# Nanobody contacts with a Pseudomonas DUF6957 protein

The surface that this nanobody covers on the Pseudomonas DUF6957 domain-containing protein combines helices, strands and loops. The helices present largely hydrophobic side chains to the binder's CDR2, while CDR3 lies along a loop of aromatic and charged residues with exposed backbone. Every structure and binding outcome described here is computed rather than measured.

Target sequence: MLDDTGVPLNGSSEDVEVLKNHLLEKYPRKPFCLVEEWTIFRADVSHTDLEKIEKAGHEPLFVFAHKVVHDSRSRFQPGDWVRSSMAISFDGVMFETKNTVYALMGGGQERLANLKTIFSFF

Starting nanobody: QVQLVESGGGSVQAGGSLRLSCAASGQTESDYIFGWFRQAPGKEREGVAALFRIFGIKYYADSVKGRFTVSLDNAKNTVYLQMNSLKPEDTALYYCAARTFEAYSSNFDDLERYWGQGTQVTVSA

Predicted complex (target, then binder):
Amino acid sequence: MLDDTGVPLNGSSEDVEVLKNHLLEKYPRKPFCLVEEWTIFRADVSHTDLEKIEKAGHEPLFVFAHKVVHDSRSRFQPGDWVRSSMAISFDGVMFETKNTVYALMGGGQERLANLKTIFSFF
Amino acid sequence: QVQLVESGGGSVQAGGSLRLSCAASGQTESDYIFGWFRQAPGKEREGVAALFRIFGIKYYADSVKGRFTVSLDNAKNTVYLQMNSLKPEDTALYYCAARTFEAYSSNFDDLERYWGQGTQVTVSA
């Protein structure tokens, strides 16, 4: 538990309202979700599987966050935990998936894990 | 929602092969993780194989790796489990399951996994 630490990362330090405005400007038609207490999981996959992922327009990343701060479509409630689908893109703050842009607030971490571990094989 | 119906179970002697099918209907467009589970009498249910629909990425339990192959026919919305070199230890009720990648605490349950009814596989010595 305590010894399997990931690489520390920093998300946005902006106020919630400032970050919402940036999201509305950059993604005016796409749902977004502000989250805290997050971990980026990098999926440890074979070279062949990585090629399949990249051909589909994805990166082998998922985000798990313990605390939703705000969801633009009220799909997720404040205080929810959330586990994303696989990333389309990630720039260090904006974690974009097919249906949602997750804006990562405050500090977090990145960890390497296989898909079984990420999704608790069944 | 998705409904899952398994078929293809039966009795076979050790060393034989069977192919299980899992026909999916309903909301089949979702990016499901499809899985096969099994449960032998007096034992806990265990995961056997999984397939990420969108990527075609497959995962196998160590006990079946190299002998079992999971696959998907997108046109038929059917997931298969090809079981070769069967052993008496593979005797179990086999279930097909599906769940989505994305999850969250409200309006979803980590147990919101769609299940079939199961199909019996019996492997005699």

Numbering runs sequentially along each chain, not by an antibody scheme. Changes are always in the binder, and each design is built from and compared with the incumbent, the best design so far.

## CDR3 along the target loop

The design p.Glu102Tyr + p.Tyr104Met ranks worse than the starting nanobody. Binder position 102 gives up its hydrogen bond to target Tyr102. Met104 leaves target Phe76 and Val82 for Trp81 and Arg83, taking over the backbone bond to Arg83 from binder Ala103, which suggests that the loop slips out of register.

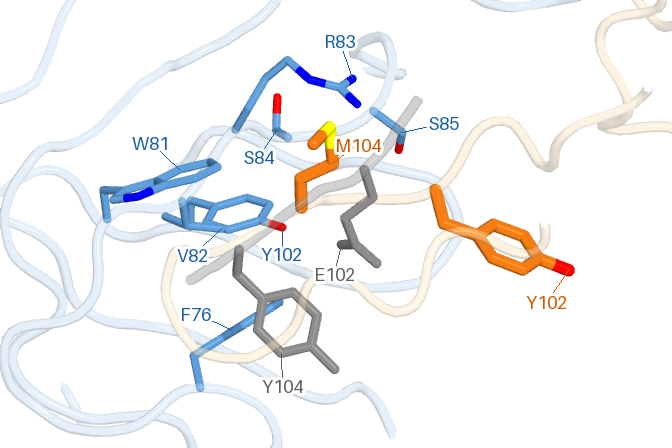
The changes p.Glu102Tyr + p.Tyr104Met near target Phe76, Trp81, Arg83 and Tyr102, with old side chains gray, new ones orange and target residues blue. Here and below, any dashes link polar atoms that lie close in one sampled model; the text counts only contacts that most of the models share.

Predicted affinity is also lower with p.Ile54Phe + p.Arg99Pro. Originally, Ile54 grazes target His58 and Arg99 sits near the like charge of target Arg83. The changed binder cannot be placed reliably, so contacts offer no explanation.

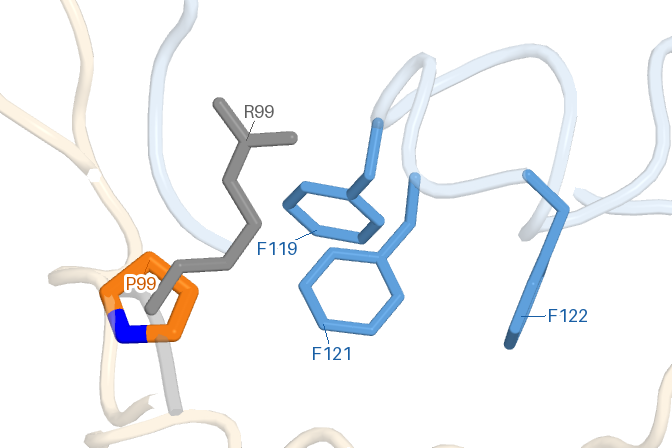
The change p.Arg99Pro, with target Phe119, Phe121 and Phe122.

The change p.Ser105Pro is predicted to be beneficial and enters the incumbent. Serine hydrogen-bonds to target Asp80 and the Trp81 backbone, whereas proline simply rests against both residues, and binder Ser106 loses its bonds to Asp80 too. Proline may compensate by stiffening the loop in a suitable shape, and CDR2 gains contacts with target Leu115, Ile118 and Phe119.

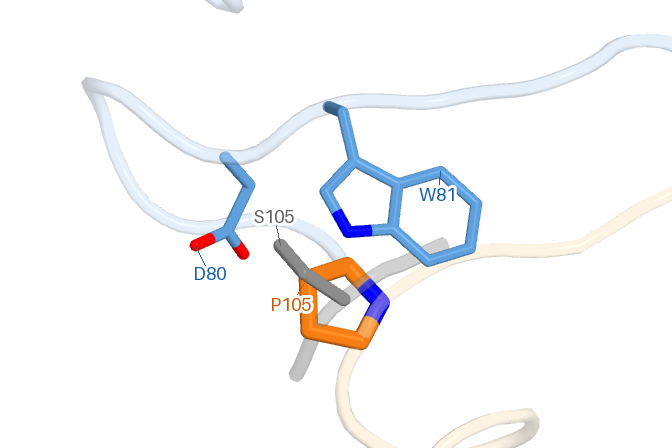
The change p.Ser105Pro beside target Asp80 and Trp81.

With p.Tyr104Gly, the nanobody is far less likely to bind, by the model. The tyrosine ring lies against target Phe76, which glycine hardly reaches. Lost aromatic contact and a looser backbone probably outweigh a new salt bridge from binder Glu102 to target Arg75.

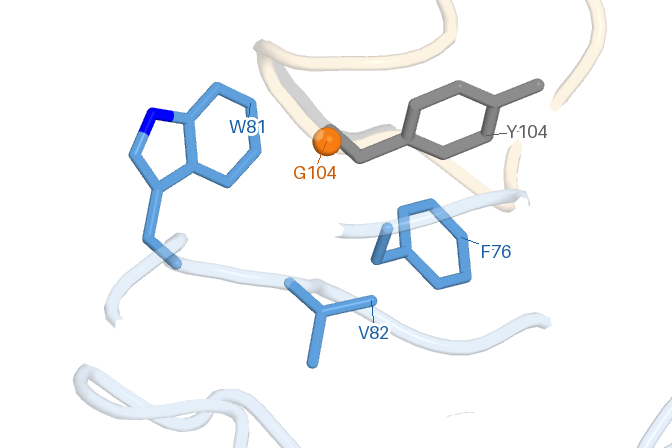
The change p.Tyr104Gly, with target Phe76, Trp81 and Val82.

## CDR2 against the helices

The p.Ile57Arg design ranks far worse. Isoleucine contacts target Asp49, Ile53 and Leu115, while the arginine design has no dependable pose. A long, charged side chain plausibly fits this mostly nonpolar site poorly, despite the nearby aspartate.

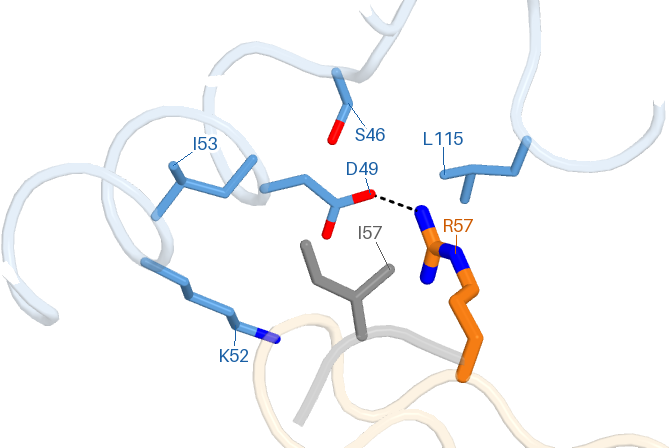
The change p.Ile57Arg among target Asp49, Lys52, Ile53 and Leu115.

The pair p.Ala50Ile + p.Phe52Met is predicted to be neutral and is not carried forward. Both positions still touch target Phe119, although position 52 loses target Ile118. This patch appears to accept different hydrophobic shapes.

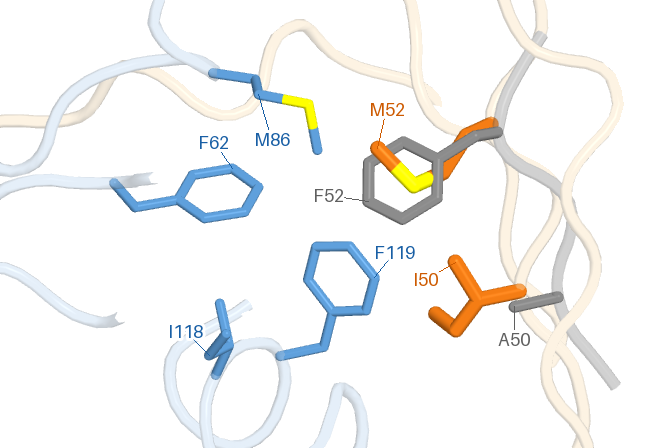
The changes p.Ala50Ile + p.Phe52Met near target Phe62, Met86, Ile118 and Phe119.

## The centre of CDR3 and the CDR2 aromatics

Predicted affinity is far lower for p.Asp31Gly + p.Phe101Glu + p.Glu102Arg + p.Ala103Glu. Position 101 loses target Phe62, Ile118 and Phe121, the hydrogen bonds to target Arg83 and Tyr102 disappear, and the pose shifts. Glu103 finds new bonds to target Ser85 and Thr97, and Gly31 has no lasting partner. Placing charges in a hydrophobic contact is a likely cost, though no single change can be blamed.

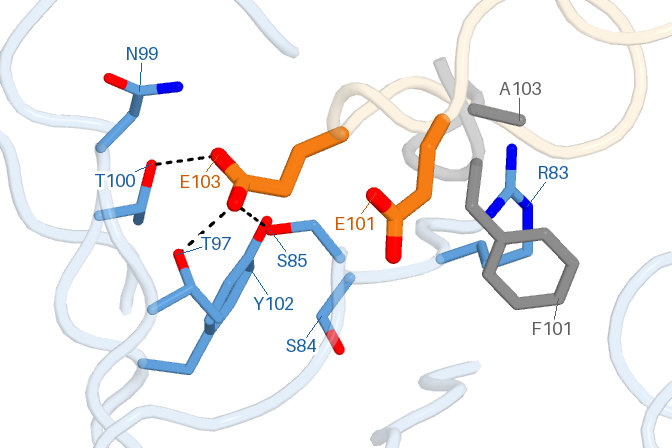
The changes p.Phe101Glu + p.Ala103Glu, with target Arg83, Ser85, Thr97 and Tyr102.

On its own, p.Ala103Ile is predicted to be strongly deleterious. Isoleucine keeps alanine's contacts with target Trp81 and Arg83, backbone bond included, so local contacts do not explain the result. The pose shifts, however, and binder Ile33 and Phe37 lose target Phe122. Branching next to the backbone may be hard to accommodate here.

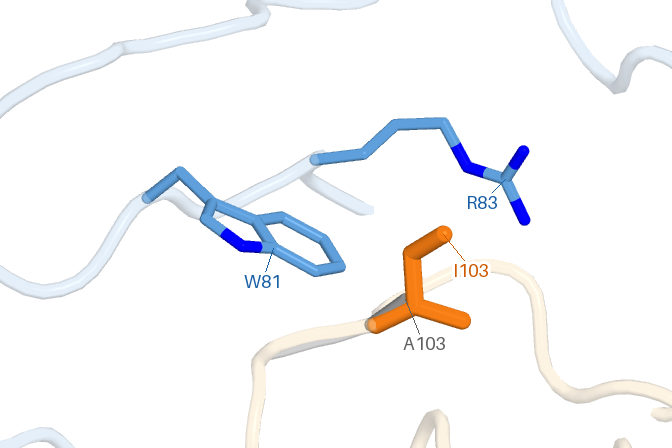
The change p.Ala103Ile beside target Trp81 and Arg83.

The design p.Tyr59Thr + p.Tyr104Phe ranks far worse. Phe104 retains the contact with target Phe76, but Thr59 only skims target Leu115 and Lys116 and no longer reaches Phe119. Shortening residue 59 is the more visible loss, although the missing hydroxyl at 104 may also matter.

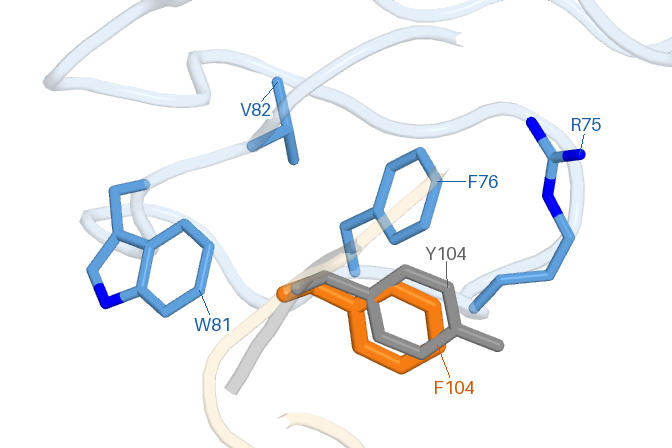
The change p.Tyr104Phe near target Arg75, Phe76, Trp81 and Val82.

Combining p.Phe52Leu + p.Phe55Tyr + p.Arg99Val + p.Ala103Leu gives higher predicted affinity and a new incumbent. Tyr55 keeps the ring's contacts with target Ile53, Ala56, His58 and Met86, reaches Lys52, and adds a hydrogen bond to His58. Val99 still meets target Phe122 but removes a positive charge near Arg83. Leu52 stays on target Phe119, and Leu103, branched farther out than isoleucine, preserves the backbone bond to target Arg83. The added bond and reduced repulsion may both help, but their effects are not separated.

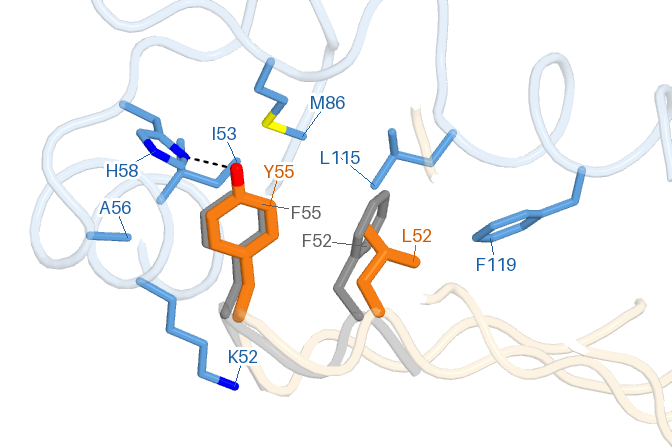
The changes p.Phe52Leu + p.Phe55Tyr, with target Lys52, Ile53, His58 and Phe119.

## The flanks of CDR3 and the edge of CDR1

Predicted affinity is about unchanged by p.Val99Thr + p.Phe108Leu, so the incumbent stands. Threonine, similar in shape to valine, maintains the contact with target Phe122. Leu108 largely loses target Trp81, while binder Tyr59 regains target Leu115.

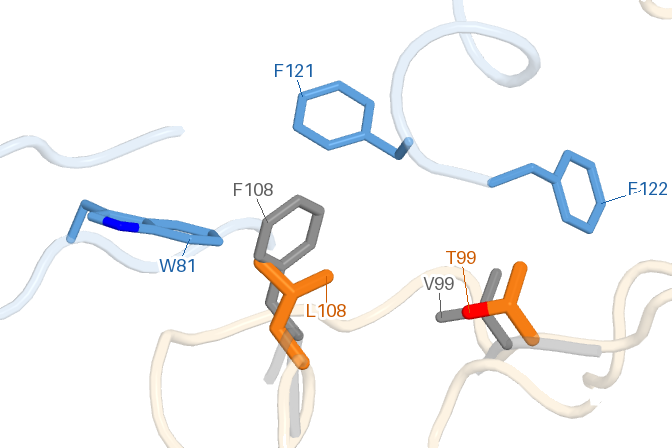
The changes p.Val99Thr + p.Phe108Leu near target Trp81, Phe121 and Phe122.

The model finds p.Ser30Trp + p.Val99Glu + p.Leu103Tyr + p.Phe108Pro less likely to bind. Glu99 trades target Phe122 for a salt bridge with Arg83, and Tyr103 keeps leucine's contacts. Pro108 loses target Trp81, Trp30 finds no stable partner, and the binder shifts. Charge pairing seems insufficient to offset the disturbed hydrophobic contacts.

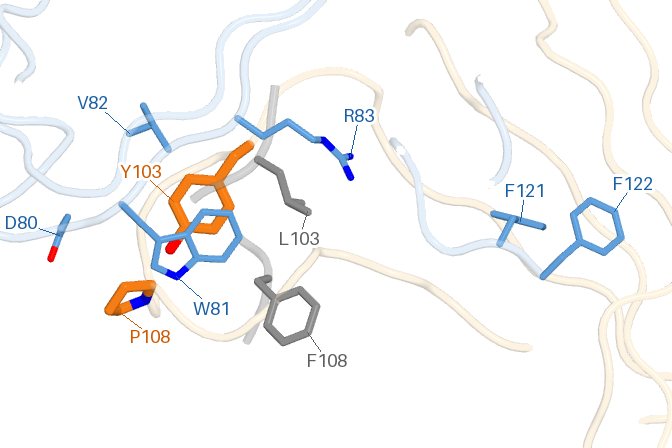
The changes p.Leu103Tyr + p.Phe108Pro, with target Trp81, Arg83, Phe121 and Phe122.

The design p.Glu29Lys + p.Ser106Arg ranks better and becomes the incumbent. Where Ser106 only brushes target Arg75, arginine extends along target Gln77 and forms a salt bridge with Asp80. Position 29 has no persistent contact before or after, so Arg106 is the likelier contributor, though it is not tested alone.

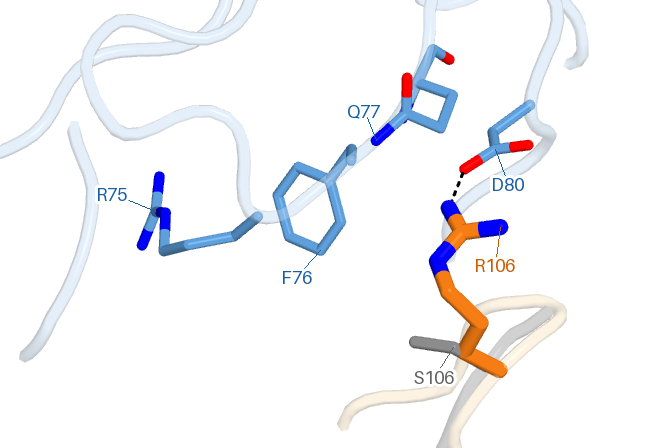
The change p.Ser106Arg among target Arg75, Phe76, Gln77 and Asp80.

## The CDR2 turn and its neighbours

The change p.Tyr55Val is predicted to be deleterious. Valine still touches target Ile53 and Met86 but loses Lys52, Ala56 and the hydrogen bond to His58. The site appears to need the reach of an aromatic ring.

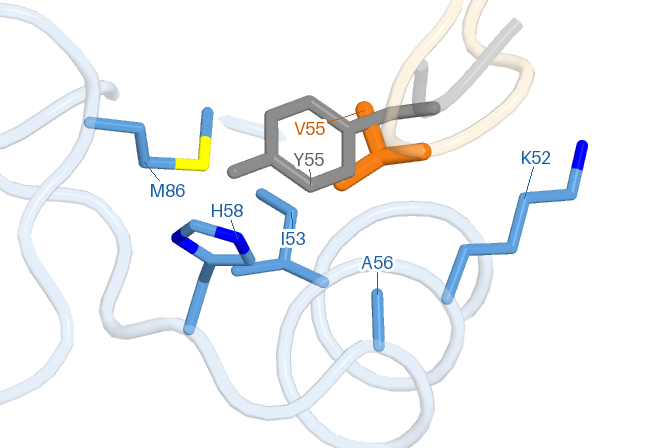
The change p.Tyr55Val, with target Lys52, Ile53, Ala56, His58 and Met86.

With p.Gly56Arg, the design ranks about level with the incumbent and is not kept. A marginal contact with target Lys52 becomes a hydrogen bond from the binder backbone, and the new side chain seems to add little.

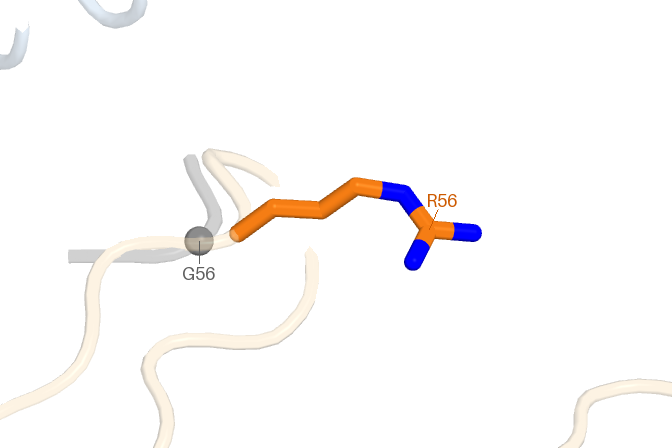
The change p.Gly56Arg, with no target residue near enough to be drawn.

Predicted affinity is much lower with p.Ile33Ala + p.Ile57Asn + p.Tyr59Phe + p.Pro105Ala. Binder positions 33, 57 and 59 all lose target Phe119, and Ala105 lacks proline's close fit against target Asp80 and Trp81. The pose shifts, separating binder Leu52 from target Phe119 as well. Breaking up this hydrophobic cluster is a plausible cause, though the changes cannot be judged individually.

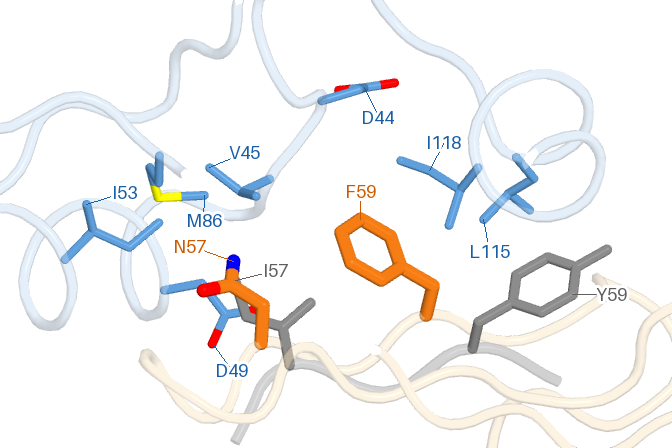
The changes p.Ile57Asn + p.Tyr59Phe near target Asp49, Ile53, Leu115 and Ile118.

## The whole interface

The best design carries p.Glu29Lys + p.Phe52Leu + p.Phe55Tyr + p.Arg99Val + p.Ala103Leu + p.Ser105Pro + p.Ser106Arg. It ranks far better than the starting nanobody, and its interface is predicted with confidence.

Final nanobody: QVQLVESGGGSVQAGGSLRLSCAASGQTKSDYIFGWFRQAPGKEREGVAALLRIYGIKYYADSVKGRFTVSLDNAKNTVYLQMNSLKPEDTALYYCAAVTFELYPRNFDDLERYWGQGTQVTVSA

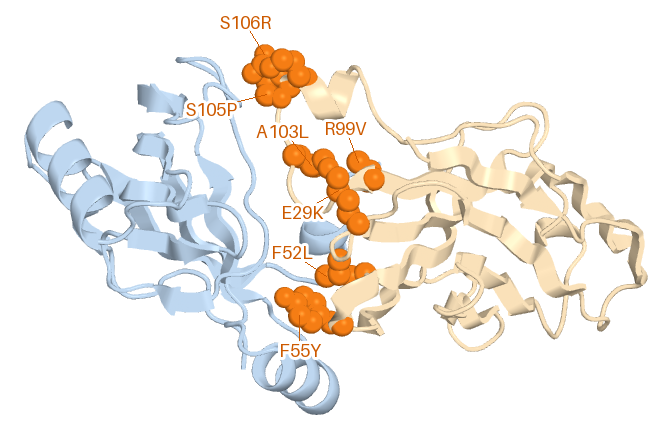
The final complex, with the target pale blue, the binder pale orange and side chains that differ from the start as orange spheres.

On the helical side of this target, the predictions favor a hydrophobic cluster around Phe119, supplied by binder Ile33, Ala50, Leu52, Ile57 and Tyr59, with some freedom of shape at 50 and 52. They also favor an aromatic residue at binder position 55, where tyrosine can hydrogen-bond to target His58.

Along the target loop, the favored binder uses Phe101 and Leu103 to combine nonpolar contact with backbone bonds to target Arg83, and Glu102 to bond with target Tyr102. It has a small uncharged residue at 99, tyrosine at 104 against target Phe76, proline at 105 against target Trp81, and arginine at 106 paired with target Asp80.

The predictions disfavor valine at binder position 55, arginine at 57, isoleucine at 103 and glycine at 104. Combinations that shorten residue 59 or put acidic side chains at 99, 101 or 103 also fare poorly, even where they create new polar contacts.